Mutating a nanobody against a bacterial GntR-type protein

The target was a bacterial HTH GntR-type domain-containing protein.

Target sequence: MIIELDMSSDIPIYVQLRNQIVKGIGKGELKADEKLPTVRQLAADAGVNTMTVSKAYQILKNEGFIRTDRRLGAFVADNIDMNKDFCEKLEAELELLSAEACITGMDKETFLNMCS

Starting nanobody, numbered sequentially like the target: QVQLVESVGGLVQPGDSLRLSCAASGPISRKYSVAWFRQVPGKEREFVSHIGLAGYTEYADSVEGRFTISRDSAKRTVYLQMNTLAPEDTAAYYCAAINRIVIGPDRQGNYASWGQGTLVTVSS

Modelled complex:
């Protein structure tokens, strides 16, 4: 998959990396057990600090999207329980979006139709 | 935007070595990821090797240990050193490039710029 980083964005680079890898997994561009570059290799290619990539990988590992092997490096997780984690995340994000929609005067029916 | 020119391939014997080059030219000459793909007639293009913006390399299992990808940034050229060639390595070889970071398995759809291809024939 292609990684694009915006160095001028207010979004931290480690968040951008995490979000793009998650999207790549969700779109099937990265599949279970596929190898990822090492922290050092990706940091070098991206022109960023290794701690930035390490933080993104640690978040992805903690969220269950990737696994690490001490000898073989980082891989896309092979058994992601997306149903539970996805539902919890979706509820939290929809709660925030529905609040923003309500502030702008959007009626509930219109908001629900955008979600379909 | 970037134009890619592969070196001339050749006819070689089993066990021989051959080096392909991919020279980049055009208005966009920044860092780029380069991959080599190969195609046997009647089959889809298959991944051979990749070199990332800062020198990260990947190889298809079928060529790992025999092929080496490298970059000469001063010449804006990527090389594929092919050692211990076998008849199954006979194919048209294509270089491809993108000015982005590529991670995970290389797919031909990841690349926007392609060379014209060069034929490598290993006699049987």
């Amino acid at each position: 998959m292609i990684i694009e980083l915006d160095m001028s964005s207010d979004i931290p680079i480690y968040v951008q990396l995490r979000n793009q890898i998650v999207k790549g997994i969700g779109k099937g561009e990265l599949k279970a057990d596929e190898k990822l570059p090492t922290v050092r290799q990706l940091a070098a290619d991206a022109g960023v600090n290794t701690m930035t990539v390490s933080k993104a990988y640690q978040i992805l590992k903690n969220e269950g999207f990737i696994r690490t092997d001490r000898r073989l490096g980082a891989f896309v997780a092979d058994n992601i329980d997306m149903n539970k984690d996805f539902c919890e995340k979706l509820e939290a994000e929809l709660e925030l979006l529905s609040a923003e929609a309500c502030i702008t005067g959007m009626d509930k029916e219109t908001f629900l139709n955008m979600c379909s | 935007q970037v134009q890619l020119v592969e070196s001339v391939g050749g006819l070689v014997q089993p066990g021989d070595s051959l080096r392909l080059s991919c020279a980049a030219s055009g208005p966009i000459s920044r860092k780029y990821s380069v991959a080599w793909f190969r195609q046997v007639p009647g089959k889809e293009r298959e991944f051979v090797s990749h070199i990332g913006l800062a020198g990260y390399t990947e190889y298809a299992d079928s060529v790992e240990g025999r092929f080496t990808i490298s970059r000469d940034s001063a010449k804006r050229t990527v090389y594929l050193q092919m050692n211990t060639l076998a008849p199954e390595d006979t194919a048209a070889y294509y270089c491809a490039a993108i000015n982005r970071i590529v991670i995970g398995p290389d797919r031909q759809g990841n690349y926007a710029s392609w060379g014209q291809g060069t034929l490598v024939t290993v006699s049987s």

All structures and binding outcomes described here were predicted by computation, and none was measured.

The first trial, V102W in the nanobody's CDR3, was predicted to be deleterious. The valine had only grazed target M1 and I2, and with tryptophan the complex could not be modelled reliably. The large ring may have been hard to accommodate beside the target's N-terminus. The starting design remained the parent sequence.

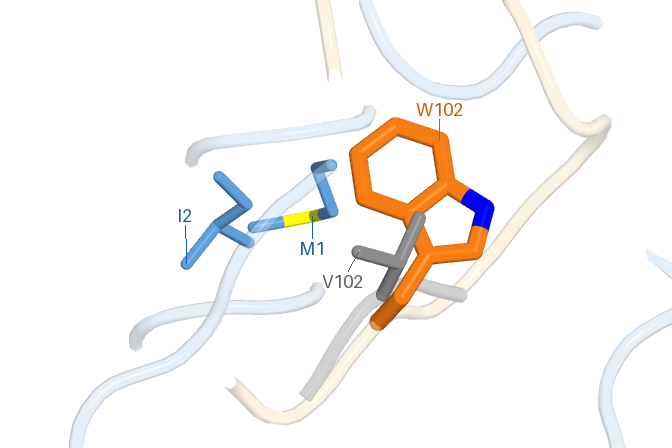
V102W beside target M1 and I2, with the old side chain gray, the new one orange and target residues blue. These views use one predicted model apiece and draw its polar contacts as dashes; some don't hold up in repeat predictions, and the text doesn't count them.

The second trial combined A54R and Y56D in CDR2 and scored far below the parent sequence. A54 had rested against target A44 and D45, with a backbone hydrogen bond to D45, while Y56 lay on target P37 and Q41. The variant had no dependable placement. Either crowding by arginine or loss of the aromatic ring could have been responsible, and both mutations were dropped.

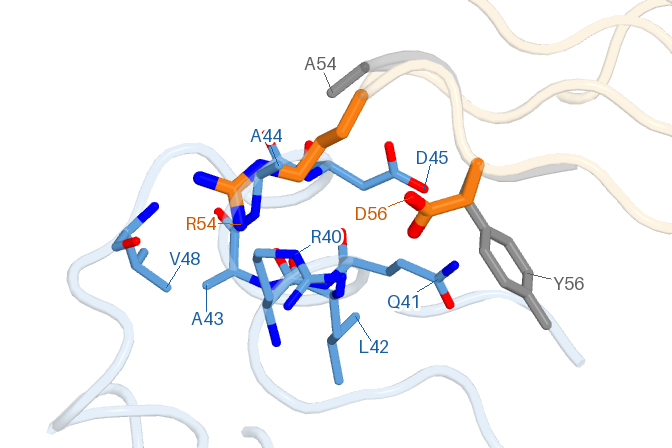
A54R and Y56D laid onto the earlier pose, near target R40, Q41, A44 and D45.

Y56F, the third trial, was predicted to be beneficial. Without its hydroxyl, the ring exchanged contact with target P37 for R40 while staying against Q41, suggesting that a nonpolar face suited the aliphatic parts of these helical side chains. Nanobody R107 and N110 also gained hydrogen bonds to the backbone of target E29 and M1, respectively, so the benefit may not have been purely local. Y56F entered the parent sequence.

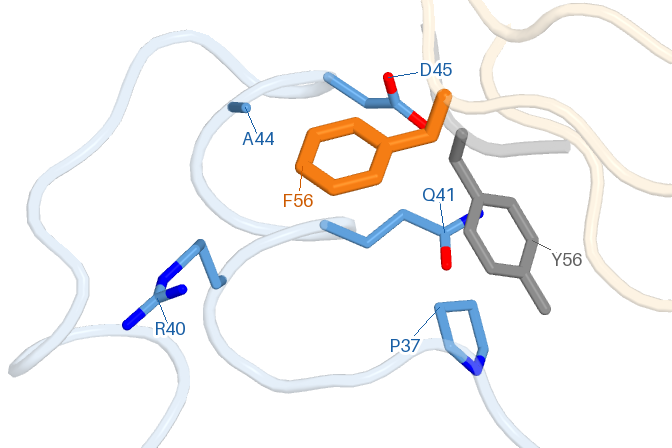
Y56F beside target P37, R40, Q41 and A44.

In the fourth trial, G52R and A54G together scored above the parent sequence. Arginine, like the glycine before it, made only marginal contact with target D45, though it brought a complementary charge nearby. G54 kept the backbone hydrogen bond to D45 but gave up alanine's packing. In CDR3, I101, V102 and I103 gained contacts with target L5, I2 and L42, respectively, hinting that the nanobody had settled differently. Neither mutation could be credited alone, and both were carried forward.

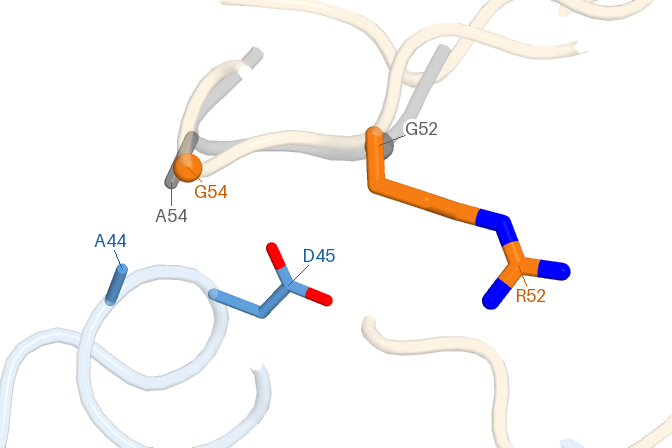
G52R and A54G near target A44 and D45.

The fifth trial, I101L in CDR3, was predicted to be deleterious and was discarded. Leucine preserved the main-chain hydrogen bond with target I3 and the contacts with I3, D45 and A46, but touched L42 instead of L5. Nanobody V102 and I103 also lost hydrophobic contacts. Because the two side chains are isomers, shape probably mattered, with the β-branched isoleucine better suited to this strand-like pairing.

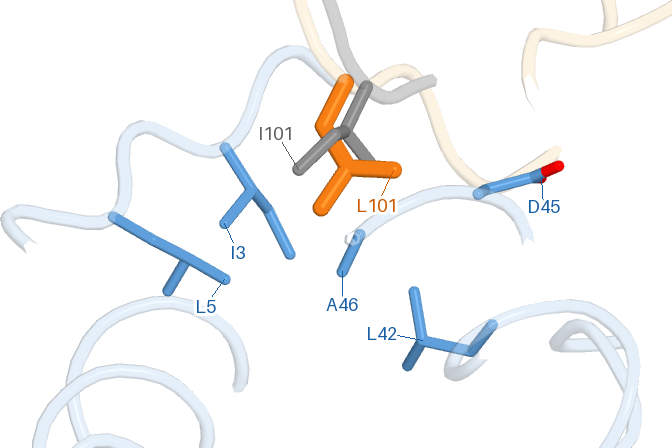
I101L among target I3, L5, L42, D45 and A46.

R52P with L53G, the sixth trial, scored far below the parent sequence and was not kept. Both original CDR2 residues had lain near target D45, with L53 making the firmer contact, and the variant yielded no credible complex. A rigid proline beside a flexible glycine may have reshaped the loop, besides removing a charge and a packing surface.

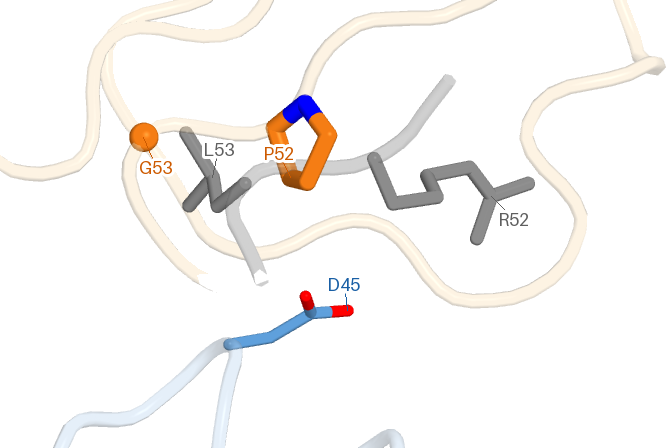
R52P and L53G near target D45.

The seventh trial paired F56K with V102I and was predicted to be strongly deleterious. In the parent sequence, F56 covered target R40, Q41 and A44, and V102 touched target I2. The variant's position was too uncertain to interpret. Replacing the ring with a positive charge beside target R40 seemed the likelier problem, but V102I was not tested alone. Neither was retained.

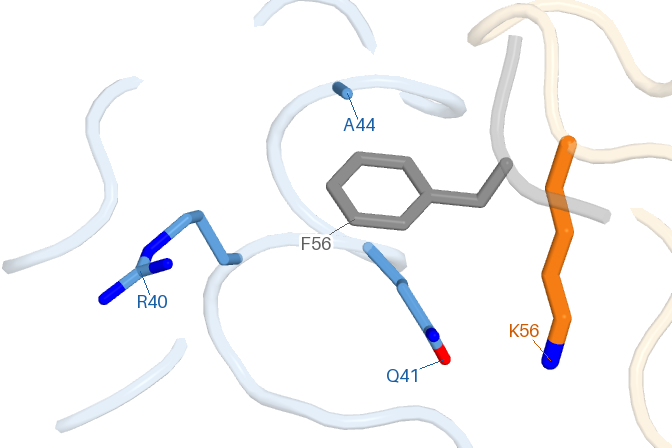
F56K beside target R40, Q41 and A44.

In the eighth trial, I103W and G104E in CDR3 scored far below the parent sequence, which stayed unchanged. Tryptophan retained isoleucine's main-chain hydrogen bond with target M1 and its contacts with M1, I3, I21, L30, P37 and L42, and also reached L36. Glutamate, replacing a glycine that made little contact, bonded to the backbone of M1 but sat close to the like-charged target E34. Nanobody I101 and V102 lost their contacts with target L5 and I2. Repulsion or a bulky ring displacing the loop may have outweighed the new contacts.

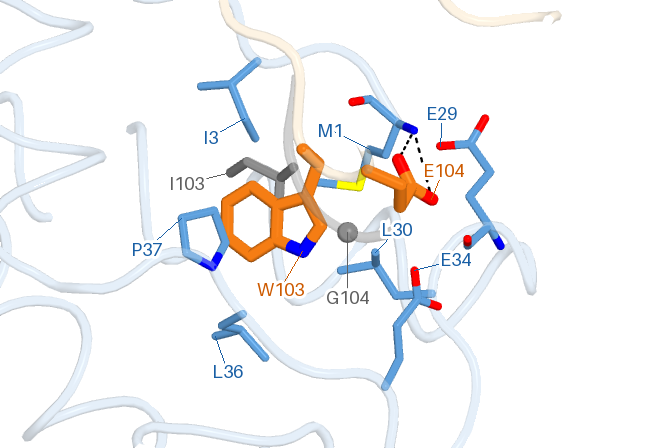
I103W and G104E near target M1, I3, L30, E34, L36 and P37.

L53I and I101K, the ninth trial, were together predicted to be strongly deleterious and were set aside. L53 had leaned on target D45, and I101 had nestled among target I3, L5, D45 and A46. No reliable arrangement emerged for the variant. Burying a charged lysine in that largely hydrophobic site would be expected to cost more than exchanging leucine for its isomer.

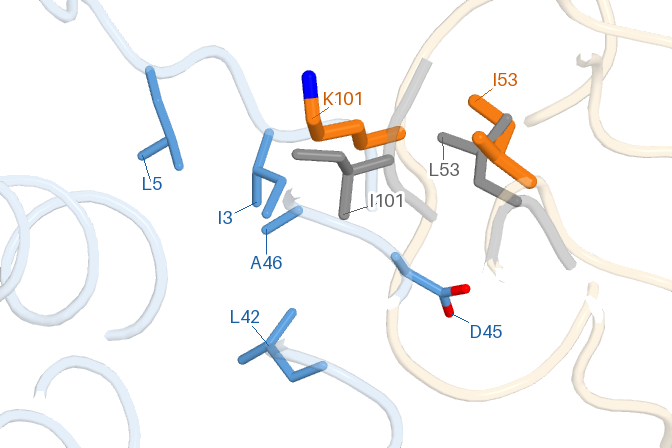
I101K and L53I near target I3, L5, L42, D45 and A46.

The tenth trial, G54V with E58Q in CDR2, scored far below the parent sequence. G54 had bonded to target D45 through its backbone, whereas E58 only brushed target Q41. The variant could not be placed with confidence. A branched side chain may not have fitted so close to the target helix, although the lost charge at position 58 could also have mattered. Both mutations were dropped.

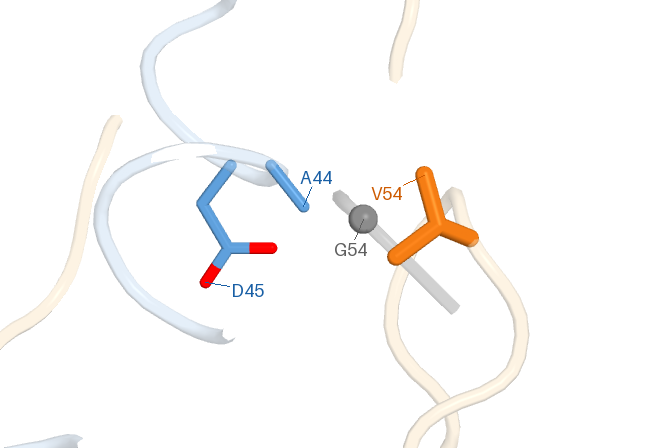
G54V beside target A44 and D45.

The eleventh trial introduced G104S and R107E in CDR3 and was predicted to be beneficial. Serine added hydrogen bonds to target E34 and the backbone of M1, where glycine had offered little. E107 also bonded to the M1 backbone, although it replaced arginine's salt bridge to E34 with a like-charge approach. Meanwhile, nanobody R52 settled against target P37, Q41 and D45. The new hydrogen bonds may have compensated for the lost salt bridge, but the two mutations were not separated. Both joined the parent sequence.

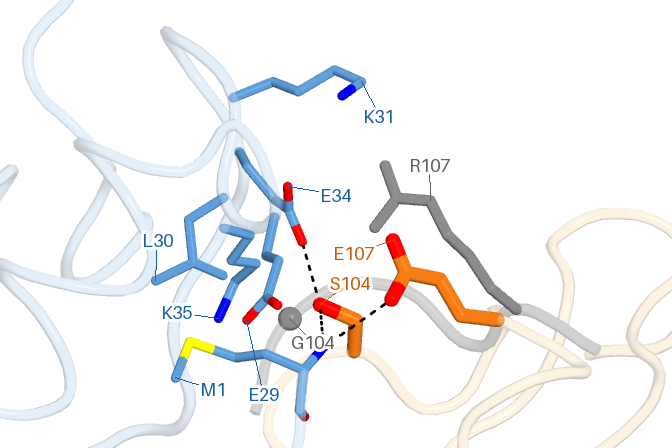
G104S and R107E near target M1, K31 and E34.

I103R with E107L, the twelfth trial, scored far below the parent sequence and was discarded. I103 had contacted target M1, I3 and P37, and E107 had bonded to the M1 backbone. The variant gave no trustworthy model. Arginine would bring charge into a hydrophobic patch, and leucine's side chain cannot form hydrogen bonds, so either could have contributed.

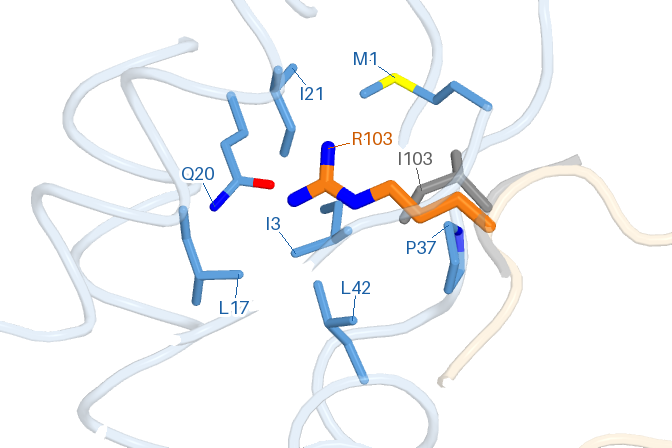
I103R laid onto the earlier pose, among target M1, I3, I21, P37 and L42.

The thirteenth trial, R100A in CDR3, was predicted to be neutral. Alanine still touched target I2 but lost arginine's packing and salt bridge with target E4. That ion pair apparently contributed little, as is common when water competes for surface charges. The parent sequence kept R100.

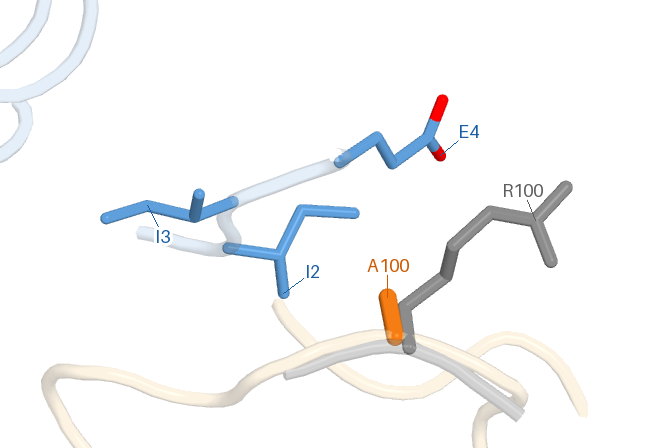
R100A beside target I2, I3 and E4.

R30S in CDR1, the fourteenth trial, scored level with the parent sequence and was not adopted. Neither residue made a consistent contact with the target. Nanobody I98 lost its contact with target I2 at no evident cost.

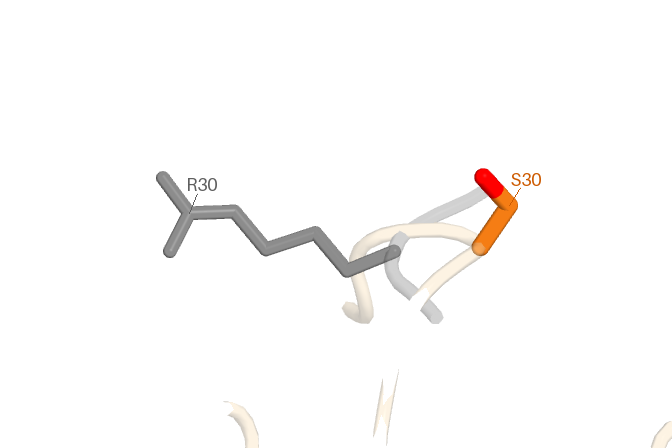
R30S, with no target residue close enough to be drawn.

In the fifteenth trial, G54E in CDR2 and N110D in CDR3 were together predicted to be deleterious. E54 touched target A44 but lacked glycine's backbone hydrogen bond to D45. N110 had rested on target M1 and I2; aspartate kept the I2 contact and bonded to the M1 backbone, while nanobody S104 rearranged its bond to M1 and E107 lost its own. These disturbances, or extra negative charge facing an acidic surface, could explain the decline. Neither mutation was kept.

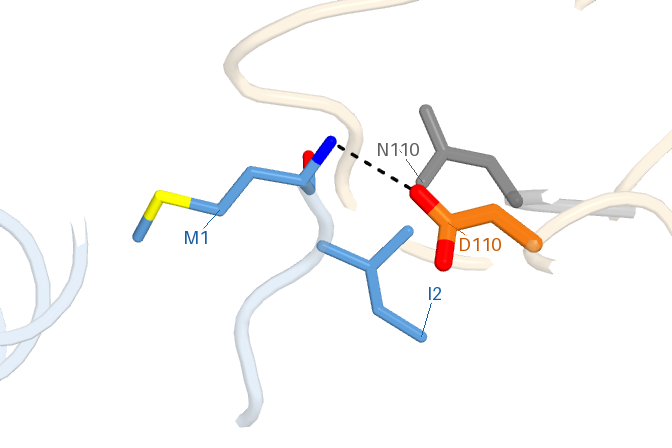
N110D beside target M1 and I2.

The sixteenth trial, L53I with R100A, was predicted to be neutral and left the parent sequence unchanged. Isoleucine contacted target D45 as leucine had, and alanine again kept target I2 while losing E4. Since R100A alone was neutral, L53I appeared to be tolerated, pointing to I101K as the likelier cause of the ninth trial's result.

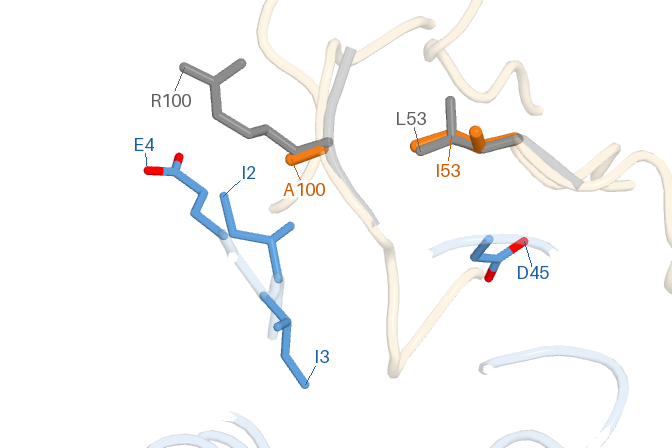
R100A and L53I near target I2, I3, E4 and D45.

The best design was therefore that of the eleventh trial, carrying G52R, A54G, Y56F, G104S and R107E. It scored far above the starting nanobody, with moderate confidence in its predicted interface.

Final sequence: QVQLVESVGGLVQPGDSLRLSCAASGPISRKYSVAWFRQVPGKEREFVSHIRLGGFTEYADSVEGRFTISRDSAKRTVYLQMNTLAPEDTAAYYCAAINRIVISPDEQGNYASWGQGTLVTVSS

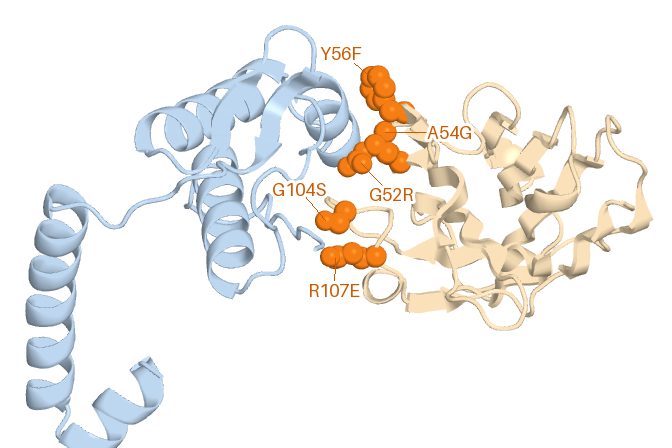
The final complex, with the target pale blue, the nanobody pale orange and side chains that differ from the start as orange spheres.

The predictions favored a binder whose CDR3 paired with the target's N-terminal backbone at M1 and I3, with isoleucines at 101 and 103 covering the neighboring hydrophobic surface. They favored valine over tryptophan at 102, and hydrogen-bonding S104 and E107, as a pair, near target M1. Against the target helix spanning R40 to A46, they favored phenylalanine at 56, leucine or isoleucine at 53, and glycine at 54 together with R52, which formed a salt bridge with target D45 in the final model. Nanobody R30 and the R100 salt bridge appeared dispensable. The features to avoid, mostly inferred from paired mutations, were charge at 56, 101 or 103, anything larger than alanine at 54, extra bulk at 102 or 103, glutamate at 104, and proline with glycine at 52 and 53.